A minibinder at the surface of a Myxococcota glutaredoxin

The surface we looked at was a patchwork of loops and short stretches of helix, with aromatic and aliphatic side chains, exposed backbone and several charged residues. It belonged to a glutaredoxin from Myxococcota, and a 94-residue minibinder covered it with its second and third helices. All the structures here, and all the gains and losses in binding, came from computation and not from experiment.

The target sequence, possibly one domain of the protein: MKLALYKYDTCGYCARVLRTIRSMGLEDRIELRDVLRDPARREELFEARGRGTVPVLRIEDDAGAVRWMGESRDIVTWLETTFG

The starting binder: GKLKEEFEKILKDFKEKMKEKRKKMDELEKKNPKDAKKIKLIGEAMFSHANAFYEQEIEILKKGALDEKILKRVKRDASFFIENLEKTIEFFAN

Backbone model:
């Protein structure tokens, strides 16, 4: 399972997700993709979701199927349920 | 022609909305002394990147080498800044 979080450094809702990642020791399990500094990451997000709002968690299973999860509360709940 | 007119409309709308968002961020900073430093830092970062985007797209418009791919990109990036600034305002409004 591959995980990537689309975020930017000063994003308030992203900070909530990042705090959860840190508190659960998941830093090495989740790649960070900066949408403010890297236009290619904005393009990926927009193509997948039709909008560029963050945070978004990209979840790729072992079969290569990809799920895109928006909303910081949903992402936090998913992390806690999945790894808690 | 058609592409140029749409490109110009997107940039004009973007500039107007950035002025609106800056005004809202300034008001938010004043109303939230506890978070004022954070709000200022976030605004400086977002508006710096938004201005750089605007200046780059103005230069592309001046050169006149427009196509549908460039138009799609300017729509995408304009909406990115507008929507994420709105989410920031929402985050600190409570």
């Amino acid at each position: 399972m591959k995980l990537a979080l689309y975020k930017y450094d000063t994003c308030g809702y992203c900070a909530r997700v990042l705090r959860t990642i840190r508190s659960m020791g998941l830093e090495d399990r989740i790649e960070l993709r900066d949408v403010l500094r890297d236009p290619a990451r904005r393009e990926e997000l927009f193509e997948a979701r039709g909008r560029g709002t963050v945070p978004v968690l990209r979840i790729e299973d072992d079969a290569g199927a990809v799920r895109w999860m928006g909303e910081s509360r949903d992402i936090v709940t998913w992390l806690e349920t999945t790894f808690g | 022609g058609k592409l140029k007119e749409e490109f110009e409309k997107i940039l004009k709308d973007f500039k107007e909305k950035m002025k609106e968002k800056r005004k809202k961020m300034d008001e938010l900073e004043k109303k939230n002394p506890k978070d004022a430093k954070k709000i200022k830092l976030i605004g400086e970062a977002m508006f710096s990147h938004a201005n750089a985007f605007y200046e780059q797209e103005i230069e592309i418009l001046k050169k006149g080498a427009l196509d549908e791919k460039i138009l799609k990109r300017v729509k995408r990036d304009a909406s990115f800044f507008i929507e994420n600034l709105e989410k920031t305002i929402e985050f600190f409004a409570n």

At the outset, the binder's second helix laid Ile42, Met46 and His49 against the target's Tyr8, Thr10 and Leu36. The third helix ran from Arg76, beside the target's Glu43 and Phe46, through Phe80 and Asn84 to Phe91, beside the target's Tyr13. Each edit was made on the best binder so far, which I will call the parent, and compared with it.

1. We began with Lys75Arg, which was predicted to be neutral. This third-helix position made no steady contact with the target as either lysine or arginine, and the swap kept its positive charge. A salt bridge appeared nearby, between the binder's Lys72 and the target's Glu47, but brought no overall advantage. The starting binder remained the parent.

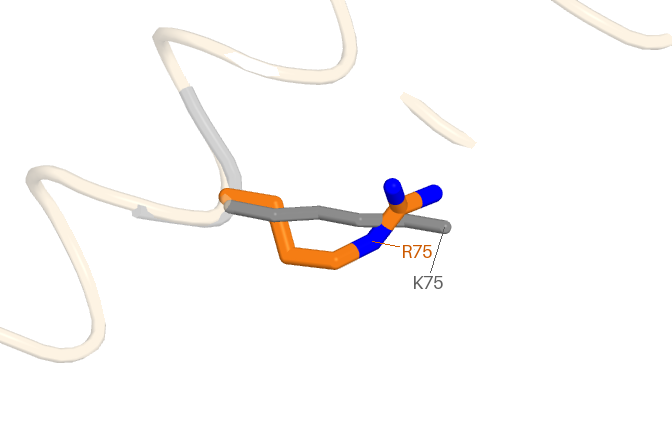
Lys75Arg, with the old side chain in gray and the new in orange; target residues, blue in these close-ups, are too distant to be drawn here. These views use one predicted model apiece and draw its polar contacts as dashes; the discussion ignores those that don't recur across predictions.

2. Met46Gln was predicted to bind far worse and was dropped. From the second helix, the methionine had packed against the target's Tyr8 and Leu36, whereas the glutamine design could not be placed on the target with confidence. Glutamine is similar in length but ends in a polar amide, which was probably a poor partner for an aromatic ring and a leucine.

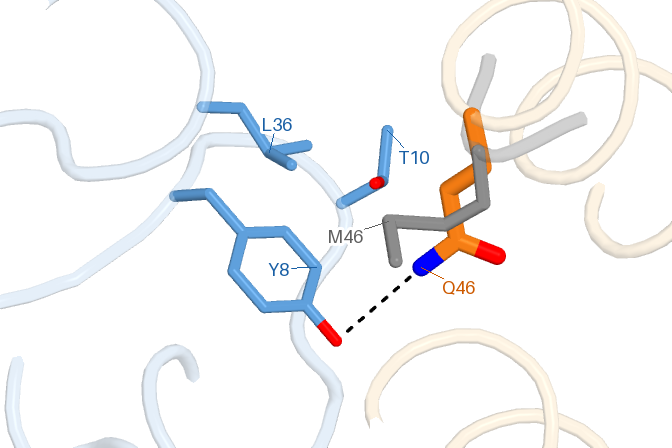
Met46Gln, shown with the target's Tyr8, Thr10 and Leu36.

3. With Arg76Pro, predicted affinity was lower, so the parent stayed. The arginine had rested on the target's Glu43 and Phe46 and formed a salt bridge with Glu43, although it also sat near the like charge of the target's Arg42. Proline kept only the Phe46 contact. Elsewhere, the binder's Asp77 came close to the similarly negative Glu43, and its Met46 lost the target's Leu36. Proline lacks the backbone amide hydrogen that a helix relies on, so it may have disturbed the third helix.

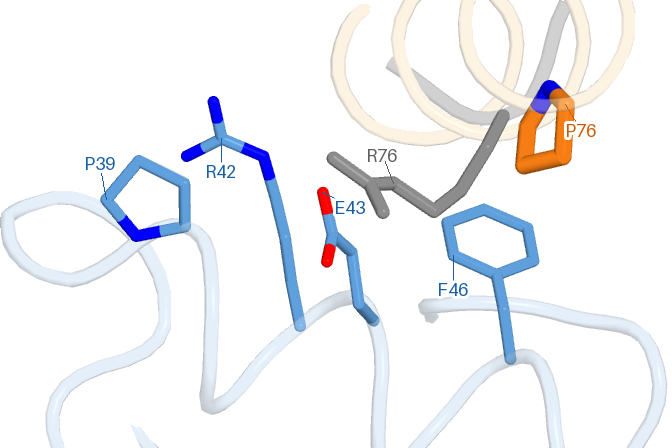
Arg76Pro beside the target's Pro39, Arg42, Glu43 and Phe46.

4. Phe91Leu came out behind in the prediction and was not kept. Near the end of the third helix, the phenylalanine had lain across the target's Gly12, Tyr13 and Arg16, while leucine found no lasting contact. The whole binder shifted. Its Met46 left the target's Tyr8 and Leu36, its His49 met the target's Arg37, and its Phe81 moved onto the target's Leu36 and Arg42. The flat ring seems to have helped hold the binder in register.

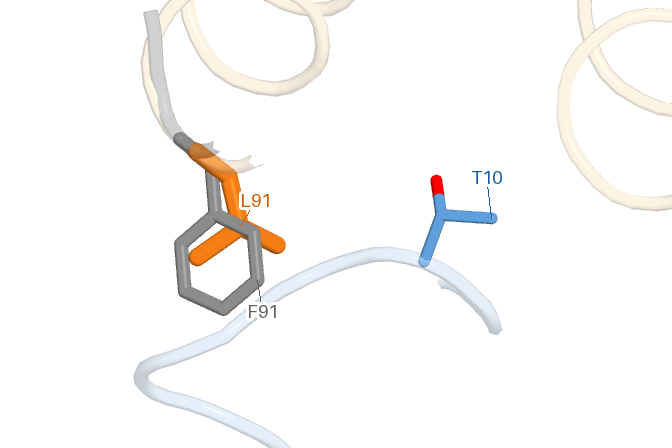
Phe91Leu, with the old binder laid onto the new pose and the target's Thr10 drawn.

5. Phe80Gln was predicted to be strongly deleterious, and the parent was unchanged. In the middle of the third helix, the ring had nestled against the target's Val35, Leu36, Arg42 and Gly52. With glutamine, no reliable binding arrangement emerged. A smaller, polar side chain presumably could not replace the broad nonpolar surface that the ring offered these residues.

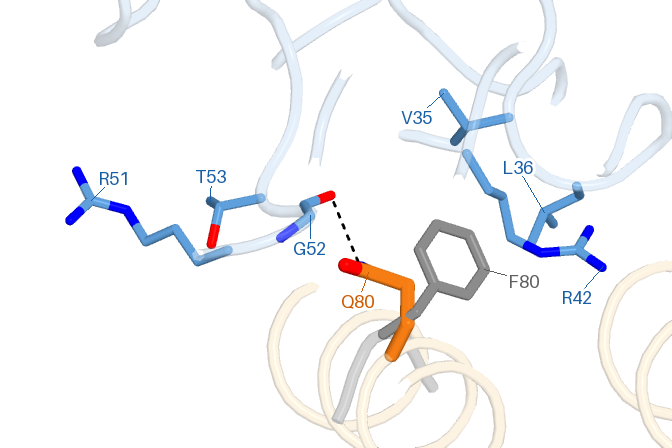
Phe80Gln among the target's Val35, Leu36, Arg42, Arg51, Gly52 and Thr53.

6. The Arg76Lys design was predicted to bind worse and was set aside. Arginine had provided packing on the target's Glu43 and Phe46 as well as the salt bridge, but the lysine design had no dependable pose in which to check either. Keeping the positive charge was evidently not enough, and the contacts did not reveal why.

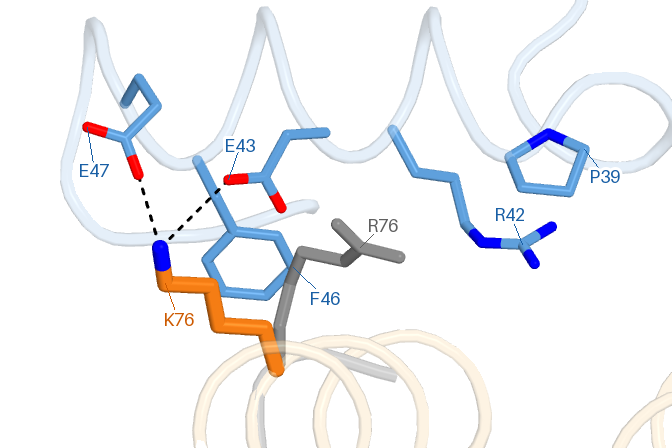
Arg76Lys near the target's Arg42, Glu43, Phe46 and Glu47.

7. Met46Trp left predicted affinity about where it was, so methionine stayed. Tryptophan still packed on the target's Tyr8 but gave up Leu36, which the binder's Phe81 picked up instead. Set beside the glutamine result, this suggested that the position needed a largely hydrophobic side chain, with some freedom in size and shape.

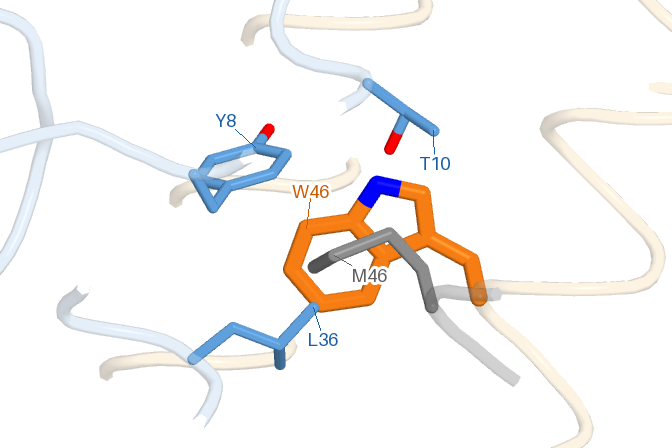
Met46Trp against the target's Tyr8, Thr10 and Leu36.

8. Ala45Val came out far ahead in the prediction and became the new parent. The alanine, on the second helix, had only grazed the target's Thr10. Valine brushed both Thr10 and Leu36, and across the interface the binder's Phe80 gained a contact with the target's Phe46. The extra methyl groups may have filled a gap and settled the binder more snugly, though such light contacts did not fully explain so large an effect.

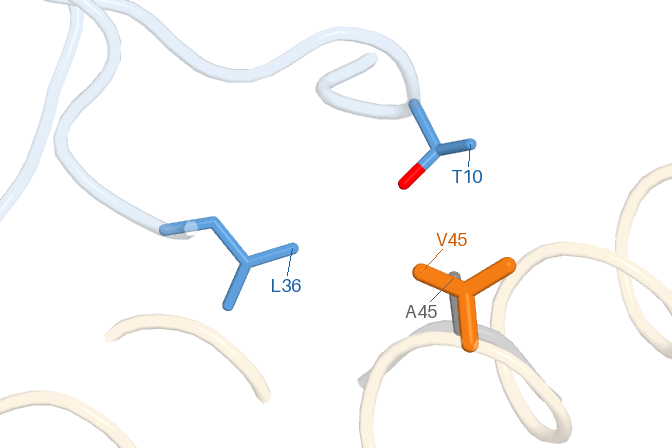
Ala45Val with the target's Thr10 and Leu36.

9. On that background, Ile42Val was predicted to bind better, and it too was carried forward. This second-helix position packed on the target's Thr10 both before and after, so the contacts offered no explanation. Valine is branched like isoleucine but one carbon smaller, and it may simply have fitted more comfortably against the loop.

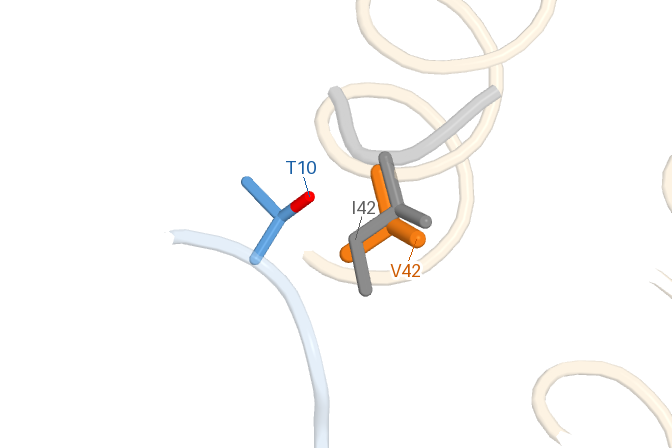
Ile42Val next to the target's Thr10.

10. For Phe91Glu, predicted affinity was much lower, and the edit was discarded. Glutamate still touched the target's Tyr13 but lost Gly12 and Arg16. One could imagine a carboxylate pairing with that arginine, yet no salt bridge formed. As with leucine, the likely problem was the loss of a flat ring able to span the patch.

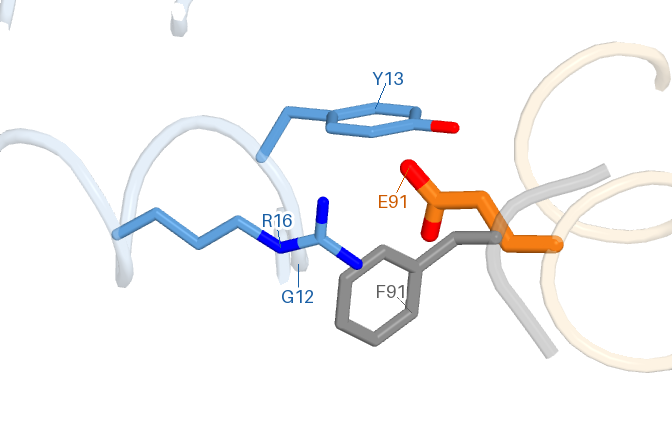
Phe91Glu facing the target's Gly12, Tyr13 and Arg16.

11. Arg76Ile came out level with the parent in the prediction and was not adopted. In this parent, the arginine packed on the target's Glu43 and Phe46 without a salt bridge, and isoleucine made the same contacts. An uncharged side chain could apparently supply that packing, so a positive charge here looked dispensable.

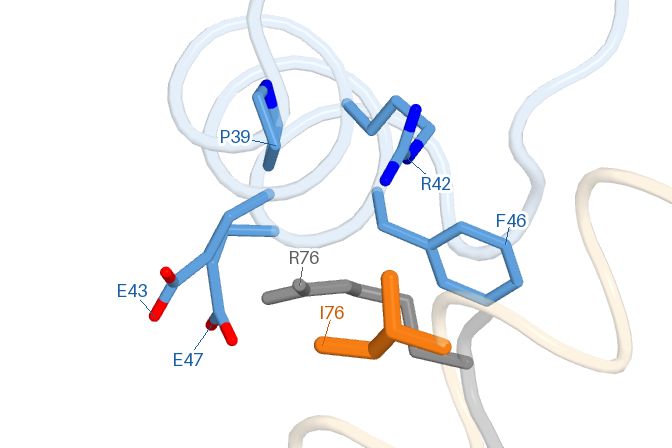
Arg76Ile alongside the target's Arg42, Glu43, Phe46 and Glu47.

12. Phe91Leu, now made on the parent carrying Ile42Val + Ala45Val, was predicted to bind far worse, and phenylalanine stayed. Leucine again failed to hold any of the ring's contacts with the target's Gly12, Tyr13 and Arg16, and the binder's Ser79 also lost its packing on the target's Phe46. Hydrophobic character alone did not seem to suffice at this end of the helix.

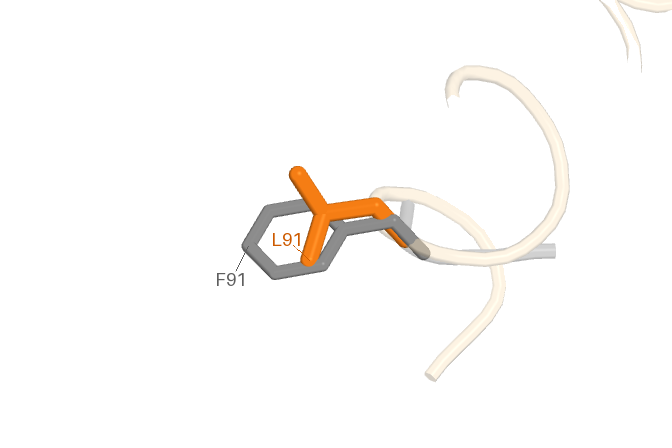
Phe91Leu, with the old binder laid onto the new pose and no target residue near enough to be drawn.

13. Asn84Asp fell far behind in the prediction and was rejected. From the third helix, the asparagine had packed on the target's Tyr8 and hydrogen-bonded to the backbone of its Gly52 and Val54. The aspartate design gave no trustworthy pose. The two side chains have almost the same shape, but asparagine can both donate and accept hydrogen bonds, whereas charged aspartate only accepts. Losing the donor and pressing a charge against the loop probably accounted for the result.

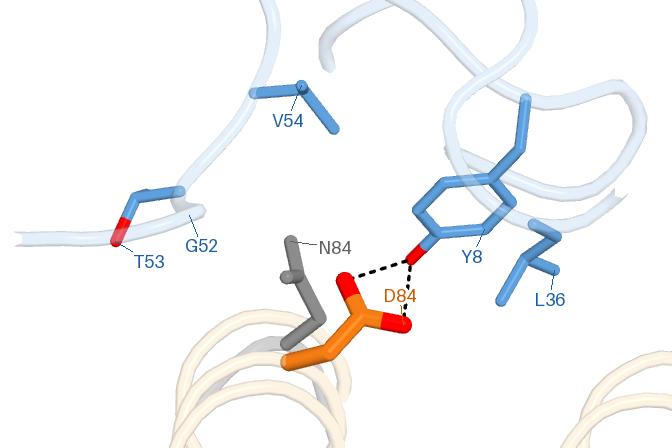
Asn84Asp with the target's Tyr8, Leu36, Gly52, Thr53 and Val54.

14. Thr88Glu was predicted to be beneficial and gave us a new parent. The threonine, a turn further along the third helix, had hydrogen-bonded to the target's Tyr8. Glutamate kept that bond, packed on Tyr8 and Cys11, and added a hydrogen bond to the backbone of Gly12. Its greater length probably let the carboxylate reach a backbone amide, a natural partner for a negative charge. Meanwhile the binder's Leu41 gained the target's Thr10, and its Ser79 lost the target's Phe46.

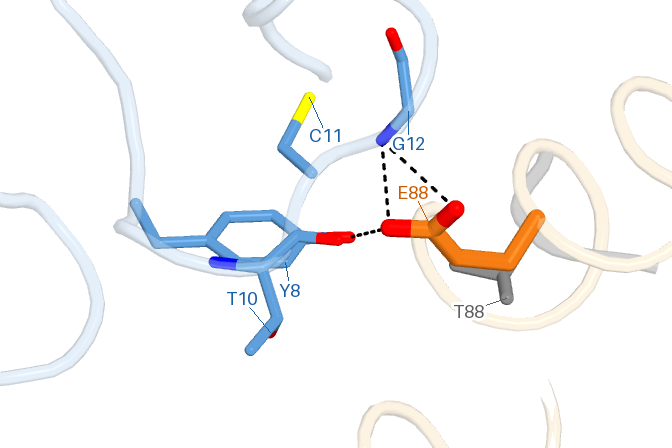
Thr88Glu beside the target's Tyr8, Thr10, Cys11 and Gly12.

15. Arg76Ile, repeated on this parent, was again predicted to be neutral, and arginine was retained. This time the arginine did form a salt bridge with the target's Glu43, and isoleucine gave up that residue entirely, keeping only the target's Phe46. The binder's Ser79 regained Phe46, while its Phe80 lost the target's Gly52. The salt bridge thus seemed to add little, and its loss alone was unlikely to explain the proline result.

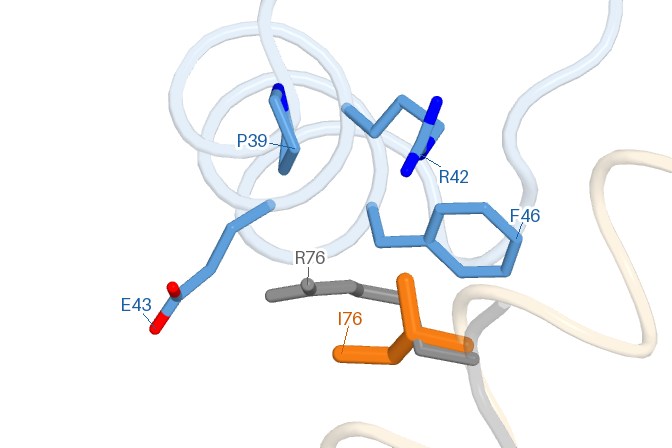
Arg76Ile with the target's Pro39, Arg42, Glu43 and Phe46.

16. Ser79Ala made no appreciable difference to predicted affinity, so the parent stood. The serine, on the third helix, had only just reached the target's Phe46, whereas alanine packed against it. A methyl group suits an aromatic neighbor, but the added contact was perhaps too small to matter.

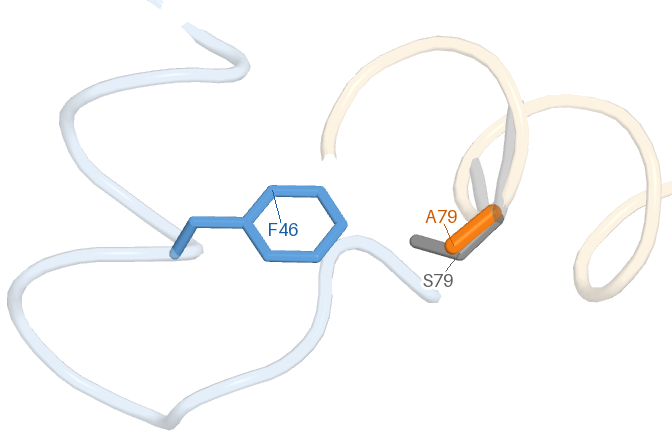
Ser79Ala next to the target's Phe46.

The best design overall therefore carried Ile42Val + Ala45Val + Thr88Glu. It was predicted to bind far better than the starting binder, and its interface was modelled with confidence.

Its sequence: GKLKEEFEKILKDFKEKMKEKRKKMDELEKKNPKDAKKIKLVGEVMFSHANAFYEQEIEILKKGALDEKILKRVKRDASFFIENLEKEIEFFAN

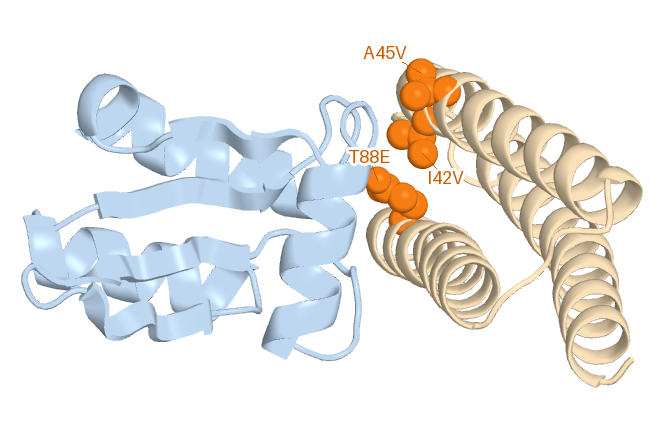
The whole final complex, with the target in pale blue, the binder in pale orange and the side chains that differ from the start as orange spheres.

So what did this target want from a binder? The predictions favored aromatic rings at binder positions 80 and 91, the first against the target's Val35, Leu36, Arg42, Phe46 and Gly52, the second across its Gly12, Tyr13 and Arg16. Between them, they favored polar groups matched to the target's backbone, with asparagine at 84 for Gly52 and Val54, and glutamate at 88 for Gly12 and the side chain of Tyr8. On the second helix, they favored compact valines at 42 and 45 against the target's Thr10, and methionine or tryptophan at 46 against its Tyr8.

The final model also had salt bridges from the binder's Lys72, Asp77 and Glu83 to the target's Glu47, Arg42 and Arg51, respectively, but those binder residues were never edited. Positions 75 and 79 tolerated the conservative changes tried, and 76 accepted arginine or isoleucine. What the predictions advised against was proline or lysine at 76, polar glutamine at 46 or 80, aspartate at 84, and giving up the ring at 91 for leucine or glutamate.